One arginine stands out on this RNA-binding S4 domain-containing protein from a Gemmatimonadota bacterium. It sits in a loop and offers a nanobody three kinds of grip: a positive charge, a long side chain to lean against, and a backbone available for hydrogen bonding. Every structure and binding effect here is a computed estimate, and none has been measured.

Target: MSQSDPVPHRVRLDRWLWAARWFKTRSQAAQAIAGGKIRVNGERPKRARVIGLGDEVRVRKGPYEFHVVVRALSEQRGPATTARTLYEETPASQAGRALLKLRLKSQPQIAYTGKGRPTKKDRRAIERLTGRDDVR

Starting nanobody: QVQLVESGGGLVQAGGSLRLSCGASGTISSLSAVGWYRQASGKQRELVASIFRDGFAKYADSVKGRFTISRDNAKNTVYLQMNSLKPEDTAVYYCKAGQSREYDSIEYWGQGTQVTVSS

Predicted complex (target, then binder):
Amino acid sequence: MSQSDPVPHRVRLDRWLWAARWFKTRSQAAQAIAGGKIRVNGERPKRARVIGLGDEVRVRKGPYEFHVVVRALSEQRGPATTARTLYEETPASQAGRALLKLRLKSQPQIAYTGKGRPTKKDRRAIERLTGRDDVR
Amino acid sequence: QVQLVESGGGLVQAGGSLRLSCGASGTISSLSAVGWYRQASGKQRELVASIFRDGFAKYADSVKGRFTISRDNAKNTVYLQMNSLKPEDTAVYYCKAGQSREYDSIEYWGQGTQVTVSS
Repeated sequence: MSQSDPVPHRVRLDRWLWAARWFKTRSQAAQAIAGGKIRVNGERPKRARVIGLGDEVRVRKGPYEFHVVVRALSEQRGPATTARTLYEETPASQAGRALLKLRLKSQPQIAYTGKGRPTKKDRRAIERLTGRDDVR
Repeated sequence: QVQLVESGGGLVQAGGSLRLSCGASGTISSLSAVGWYRQASGKQRELVASIFRDGFAKYADSVKGRFTISRDNAKNTVYLQMNSLKPEDTAVYYCKAGQSREYDSIEYWGQGTQVTVSS
């Protein structure tokens, strides 16, 4: 008997990160895990860790840390609209990123005062704070 | 070591309401997500609703607007309020809680409670 919506029991973390489009390849997801960029429920995971609904995943990308809750399980990489349904960023994570964005703005603003135009580095820092990462 | 017990099922006329309870031995608030599933005769188990530790609730399309999931951490209980019941809601309803680990996932299932909706 076919089943249209089972919850997979053994969804691997590295595959889930790739399916959710946090990384362009499964190898990049594995490298991020090995490099300490990922935490699951507060602990450092191995790449093959089983991921479950409601797990709290922290993803470090550059100066930013995203704290997301797993809302759906998948090991298949679909379009971005499907990938966005796999997780939800927590309000605390959004607030923390907003605070960091303000601190980075004050650093470039101090360097900018009275001397002309913002540097290319300052503009890139601002753009990273205001947009999503290129994970997509 | 966590035991889940469902209660509150029964026979109800279409349009009626039932409230299911899922009581847990152990601390249910430490689990990341708790869900209700149902299995109609001859069908596979399907997710009905989930409630996450942060209070976020997710529903199957077939029950949105009619069912509400909630949790009471003081009573260590998760509830499913089912309103405007239809005959197609007839099924055994199961409570599930899970905890993922480094090498495996531990799932706790209740024994199930029958809900029968007559026309």

Numbering runs sequentially along each chain, without an antibody scheme. That arginine is the target's Arg71, initially met by the binder's CDR2, while CDR3 reaches the target's Lys46 and Arg49. Each step is compared with the parent sequence, the best design so far.

## Step 1: Ser32Asn and Phe56Glu

With Ser32Asn and Phe56Glu installed, the binder is predicted to be roughly equivalent to the parent sequence. The binder's Ser32 rests against the target's Gly54, and its Phe56 against the target's Arg71. The variant has no reliable pose, so contacts cannot explain the tie. Neither swap is kept.

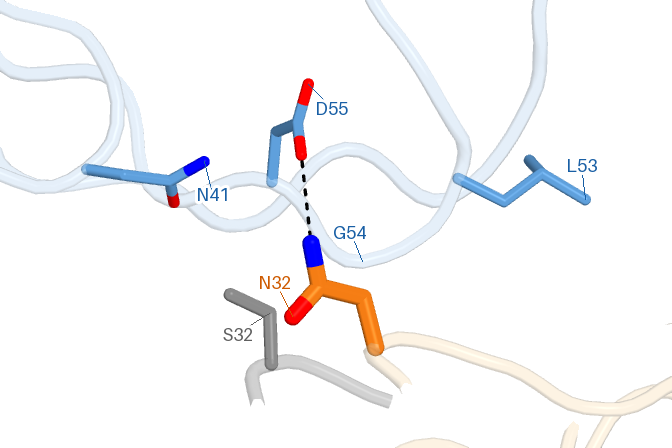
Ser32Asn near the target's Leu53 and Gly54, with the old side chain gray, the new one orange and target residues blue. The close-ups each come from a single predicted structure, whose polar contacts are dashed; only those that persist from model to model count as bonds in the text.

## Step 2: Lys58Leu and Glu102Asp

The Lys58Leu, Glu102Asp mutant is expected to bind less avidly than the parent sequence. The binder's Lys58 hydrogen-bonds to the backbone of the target's Arg71, and its Glu102 forms a salt bridge with the target's Arg49. Leucine's side chain cannot hydrogen-bond and aspartate has a shorter reach. Either could matter, but the new placement is uncertain.

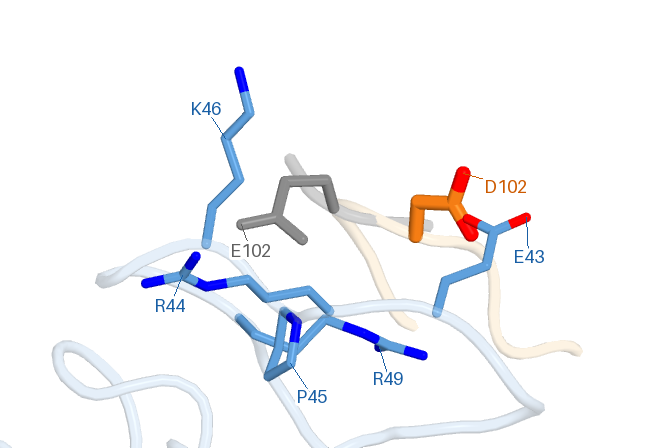
Glu102Asp beside the target's Lys46 and Arg49.

## Step 3: Phe52Tyr

The outcome of Phe52Tyr for target engagement is a predicted loss. The binder's Phe52, in CDR2, nestles against the target's Leu53, Gly54 and Arg71. Tyrosine adds only a hydroxyl, which may be hard to accommodate there, though no dependable pose confirms this.

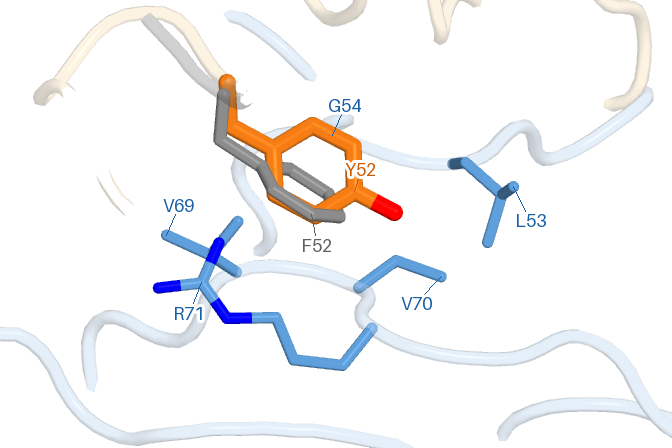
Phe52Tyr laid onto the earlier pose, near the target's Leu53, Gly54 and Arg71.

## Step 4: Ser32Val and Asp54Trp

Carrying Ser32Val and Asp54Trp, the binder underperforms the parent sequence in the prediction. Valine removes a hydroxyl beside the target's Gly54, and tryptophan removes the charge that pairs with the target's Arg71. The lost salt bridge is a plausible cause, but the pose is unresolved and the swaps cannot be separated.

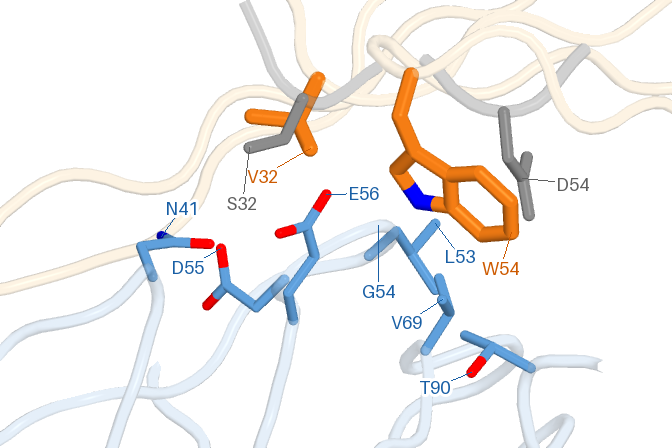
Asp54Trp and Ser32Val, with the target's Leu53, Gly54, Glu56 and Val69.

## Step 5: Phe52Glu and Arg101Tyr

With Phe52Glu and Arg101Tyr installed, the design is predicted to be an inferior binder. The binder's Arg101, in CDR3, only grazes the target's Arg49 and Val50, while its Phe52 is well packed. Putting a charge against the target's greasy Leu53 seems the likelier problem, although no trustworthy pose emerges.

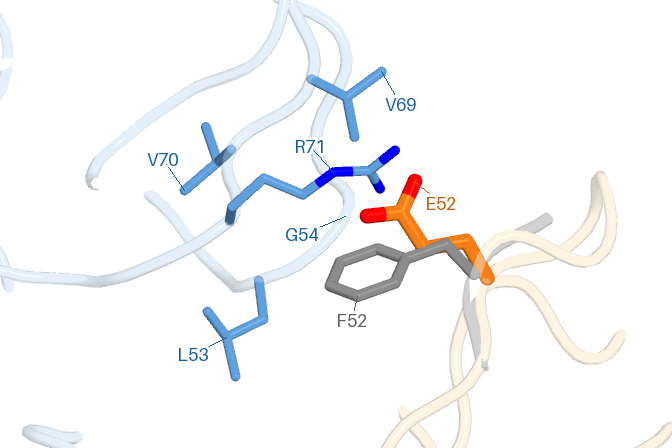
Phe52Glu laid onto the earlier pose, near the target's Leu53, Gly54 and Arg71.

## Step 6: Ser32Thr and Gly98Asn

The Ser32Thr, Gly98Asn mutant is expected to bind more avidly than the parent sequence. In CDR1, Thr32 keeps serine's contact with the target's Gly54 and adds a hydrogen bond to the backbone of the target's Leu53. In CDR3, where glycine makes no steady contact, Asn98 packs against that same leucine and also bonds to its backbone.

Small polar side chains seem well suited to this exposed backbone, though neither swap can take sole credit. The pose also shifts, letting the binder's Ser105 bond to the target's His9. Both swaps are carried forward.

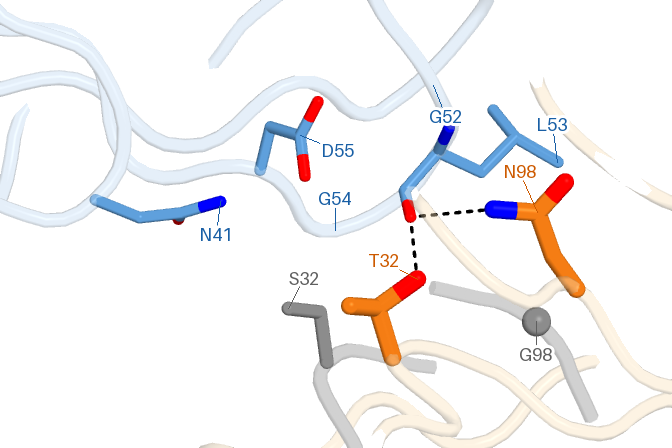
Ser32Thr and Gly98Asn around the target's Leu53 and Gly54.

## Step 7: Ser100Glu

For target engagement, Ser100Glu brings a large predicted loss. The binder's Ser100 hydrogen-bonds to the target's Asp55. Glutamate cannot be placed with confidence, but it would trade a small donor for a longer, negative side chain beside another acid, so repulsion is a reasonable guess.

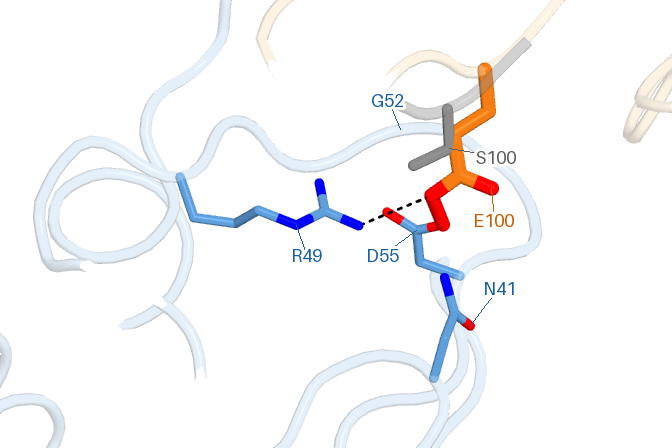
Ser100Glu near the target's Asn41, Arg49 and Asp55.

## Step 8: Tyr103Trp and Glu107Pro

With Tyr103Trp and Glu107Pro, the modelled binder falls far short of the parent sequence. The binder's Tyr103 lies against the target's Ala48 and bonds through its backbone to the target's Arg10, while its Glu107 hydrogen-bonds to the target's His9. A bulkier ring or a proline kink could disrupt CDR3, but the variant's contacts are unknown.

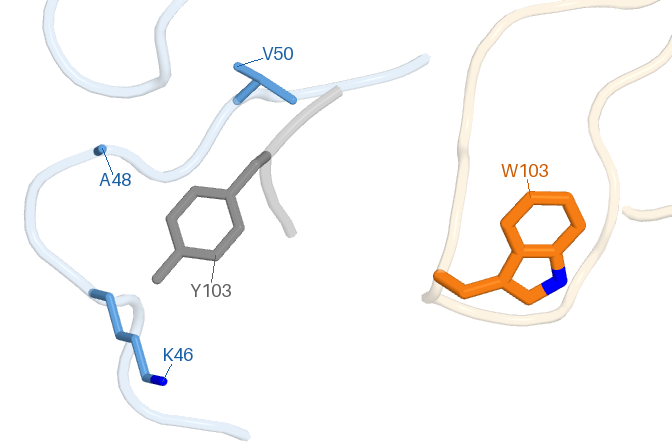
Tyr103Trp laid onto the earlier pose, near the target's Lys46, Ala48 and Val50.

## Step 9: Phe52Ile and Arg101Gly

Installing Phe52Ile and Arg101Gly gives a binder predicted to be inferior. Gly101 preserves arginine's backbone hydrogen bond to the target's Arg49. Ile52, however, leaves phenylalanine's site for the target's Glu56 and Val69, and the binder's Asp54, Phe56 and Lys58 all let go of the target's Arg71. A new salt bridge from the binder's Lys58 to the target's Glu88 apparently does not compensate.

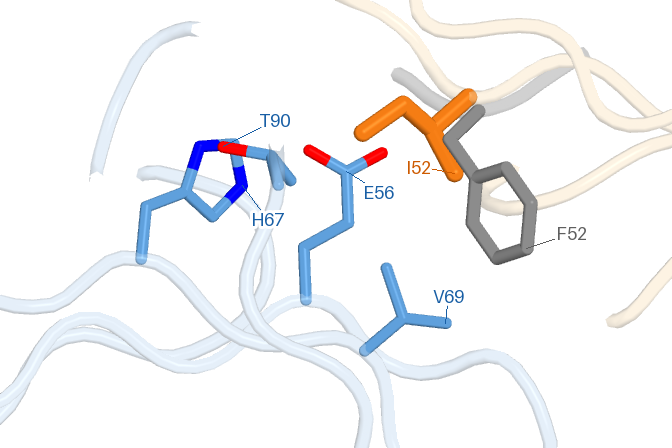
Phe52Ile near the target's Glu56 and Val69, with the old binder laid onto the new pose.

## Step 10: Tyr103Ser

The Tyr103Ser mutant should bind more avidly than the parent sequence, according to the prediction. Serine gives up tyrosine's contacts with the target's Arg10 and Ala48 and only brushes the surface. The gains come elsewhere: the binder's Ala33 meets the target's Leu53, its Ser100 bonds to the target's Asn41, and its Asp104 bonds to the backbone of the target's Val50.

Removing the ring may let CDR3 settle more comfortably, even though the binder's Glu102 loses its salt bridge to the target's Lys46. Ser103 is kept.

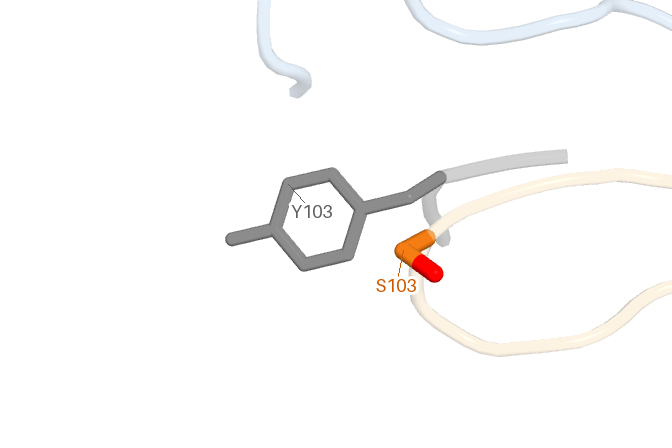
Tyr103Ser, with the old binder laid onto the new pose and no target residue close enough to draw.

## Step 11: Asp54Asn

The computed outcome of Asp54Asn is a loss of engagement. Asparagine is nearly the same shape as aspartate but is uncharged, and the salt bridge to the target's Arg71 disappears. The pose shifts, with the binder's Phe52 and Phe56 moving toward the target's Val69. This single swap suggests that the charge helps hold CDR2 in place.

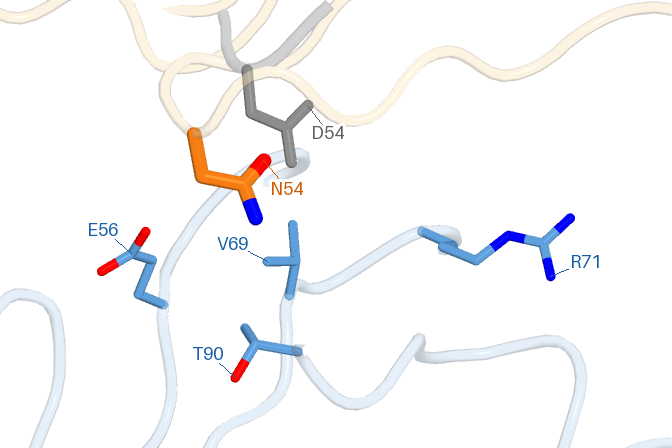
Asp54Asn among the target's Glu56, Val69, Arg71 and Thr90.

## Step 12: Phe52Leu

Assessed with Phe52Leu, the binder is predicted to underperform the parent sequence by a wide margin. Leucine touches the same target residues as phenylalanine: Leu53, Gly54 and Arg71. Yet the pose shifts, and despite some new CDR3 bonds, the binder's Asn98, Ser100 and Asp104 each lose a contact. The flat ring may set the angle of the whole nanobody, though the contacts alone do not explain so large a drop.

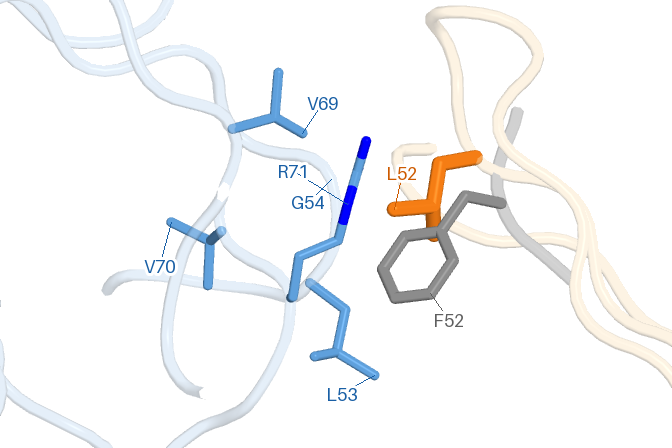
Phe52Leu against the target's Leu53, Gly54 and Arg71.

## Step 13: Lys58Gln and Arg101Lys

With Lys58Gln and Arg101Lys installed, the design is predicted to be a superior binder. Gln58 retains the hydrogen bond to the backbone of the target's Arg71, and Lys101 retains its own backbone bond to the target's Arg49. Unchanged contacts leave the gain unexplained, although one less positive charge near an arginine might help. Both swaps are carried forward.

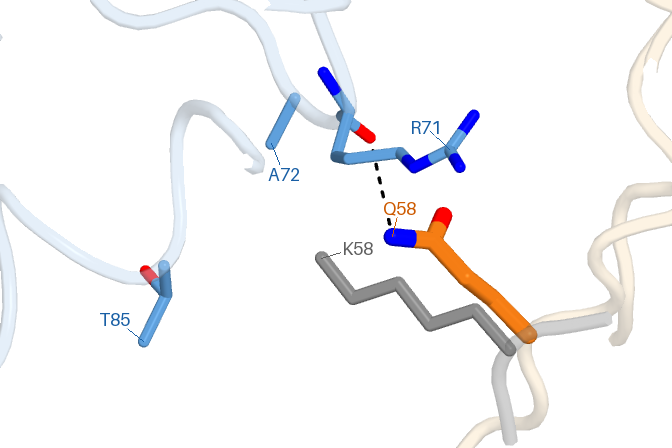
Lys58Gln near the target's Arg71, Ala72 and Thr85.

## Step 14: Asp104Pro

The Asp104Pro mutant is expected to bind far less avidly than the parent sequence. The binder's Asp104 packs against the target's Val50 and hydrogen-bonds to its backbone. Proline removes the polar side chain and constrains the loop, and no convincing pose is found.

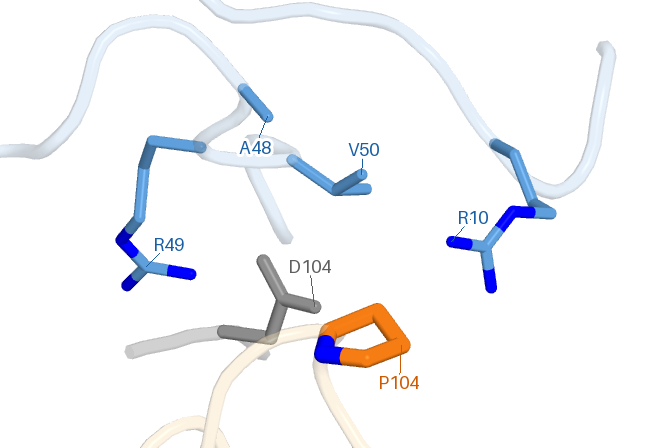
Asp104Pro near the target's Arg49 and Val50.

## Step 15: Asp104Gly

The predicted outcome of Asp104Gly is essentially no change in engagement. Glycine only skims the target's Arg49 and Val50, and the binder's Ser105 loses a hydrogen bond to that arginine. Aspartate's contacts therefore look dispensable, which suggests that proline's problem is backbone geometry. The parent sequence stays.

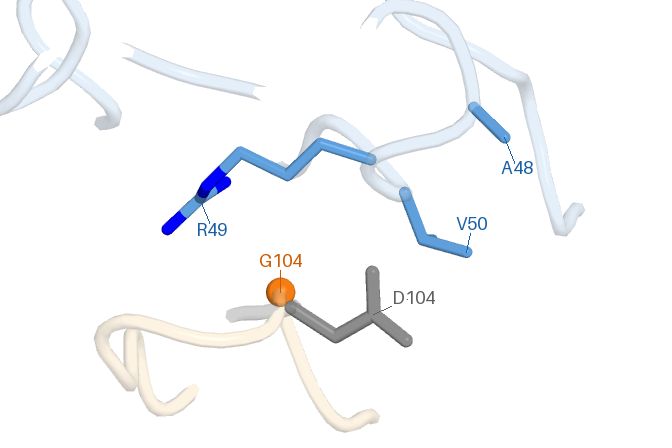
Asp104Gly near the target's Ala48, Arg49 and Val50.

## What this target wants

The best design comes from step 13 and carries Ser32Thr, Lys58Gln, Gly98Asn, Arg101Lys and Tyr103Ser. It is predicted to bind far better than the start, with a confidently modelled interface.

Final nanobody: QVQLVESGGGLVQAGGSLRLSCGASGTISSLTAVGWYRQASGKQRELVASIFRDGFAQYADSVKGRFTISRDNAKNTVYLQMNSLKPEDTAVYYCKANQSKESDSIEYWGQGTQVTVSS

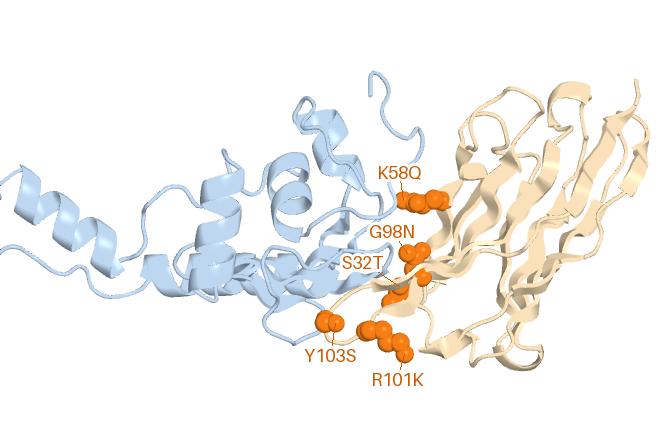
The final complex, with the target pale blue, the binder pale orange and side chains that differ from the start as orange spheres.

Around the target's Arg71, the predictions favor phenylalanine at binder position 52 and a negative charge at 54. The binder's Phe56 packs alongside, and its Gln58 bonds to the target backbone. At the target's Leu53 and Gly54, they favor the small polar pair of Thr32 and Asn98, tested only together.

In CDR3, they favor a small hydrogen-bond donor at 100, where serine reaches the target's Asn41, Arg49 and Asp55, as does the binder's Ser105 for the last two. Position 103 does better with serine than tyrosine, and 104 tolerates aspartate or glycine.

The predictions argue against replacing the binder's Phe52, even with a close relative, neutralizing its Asp54, putting glutamate at 100 or placing proline at 104.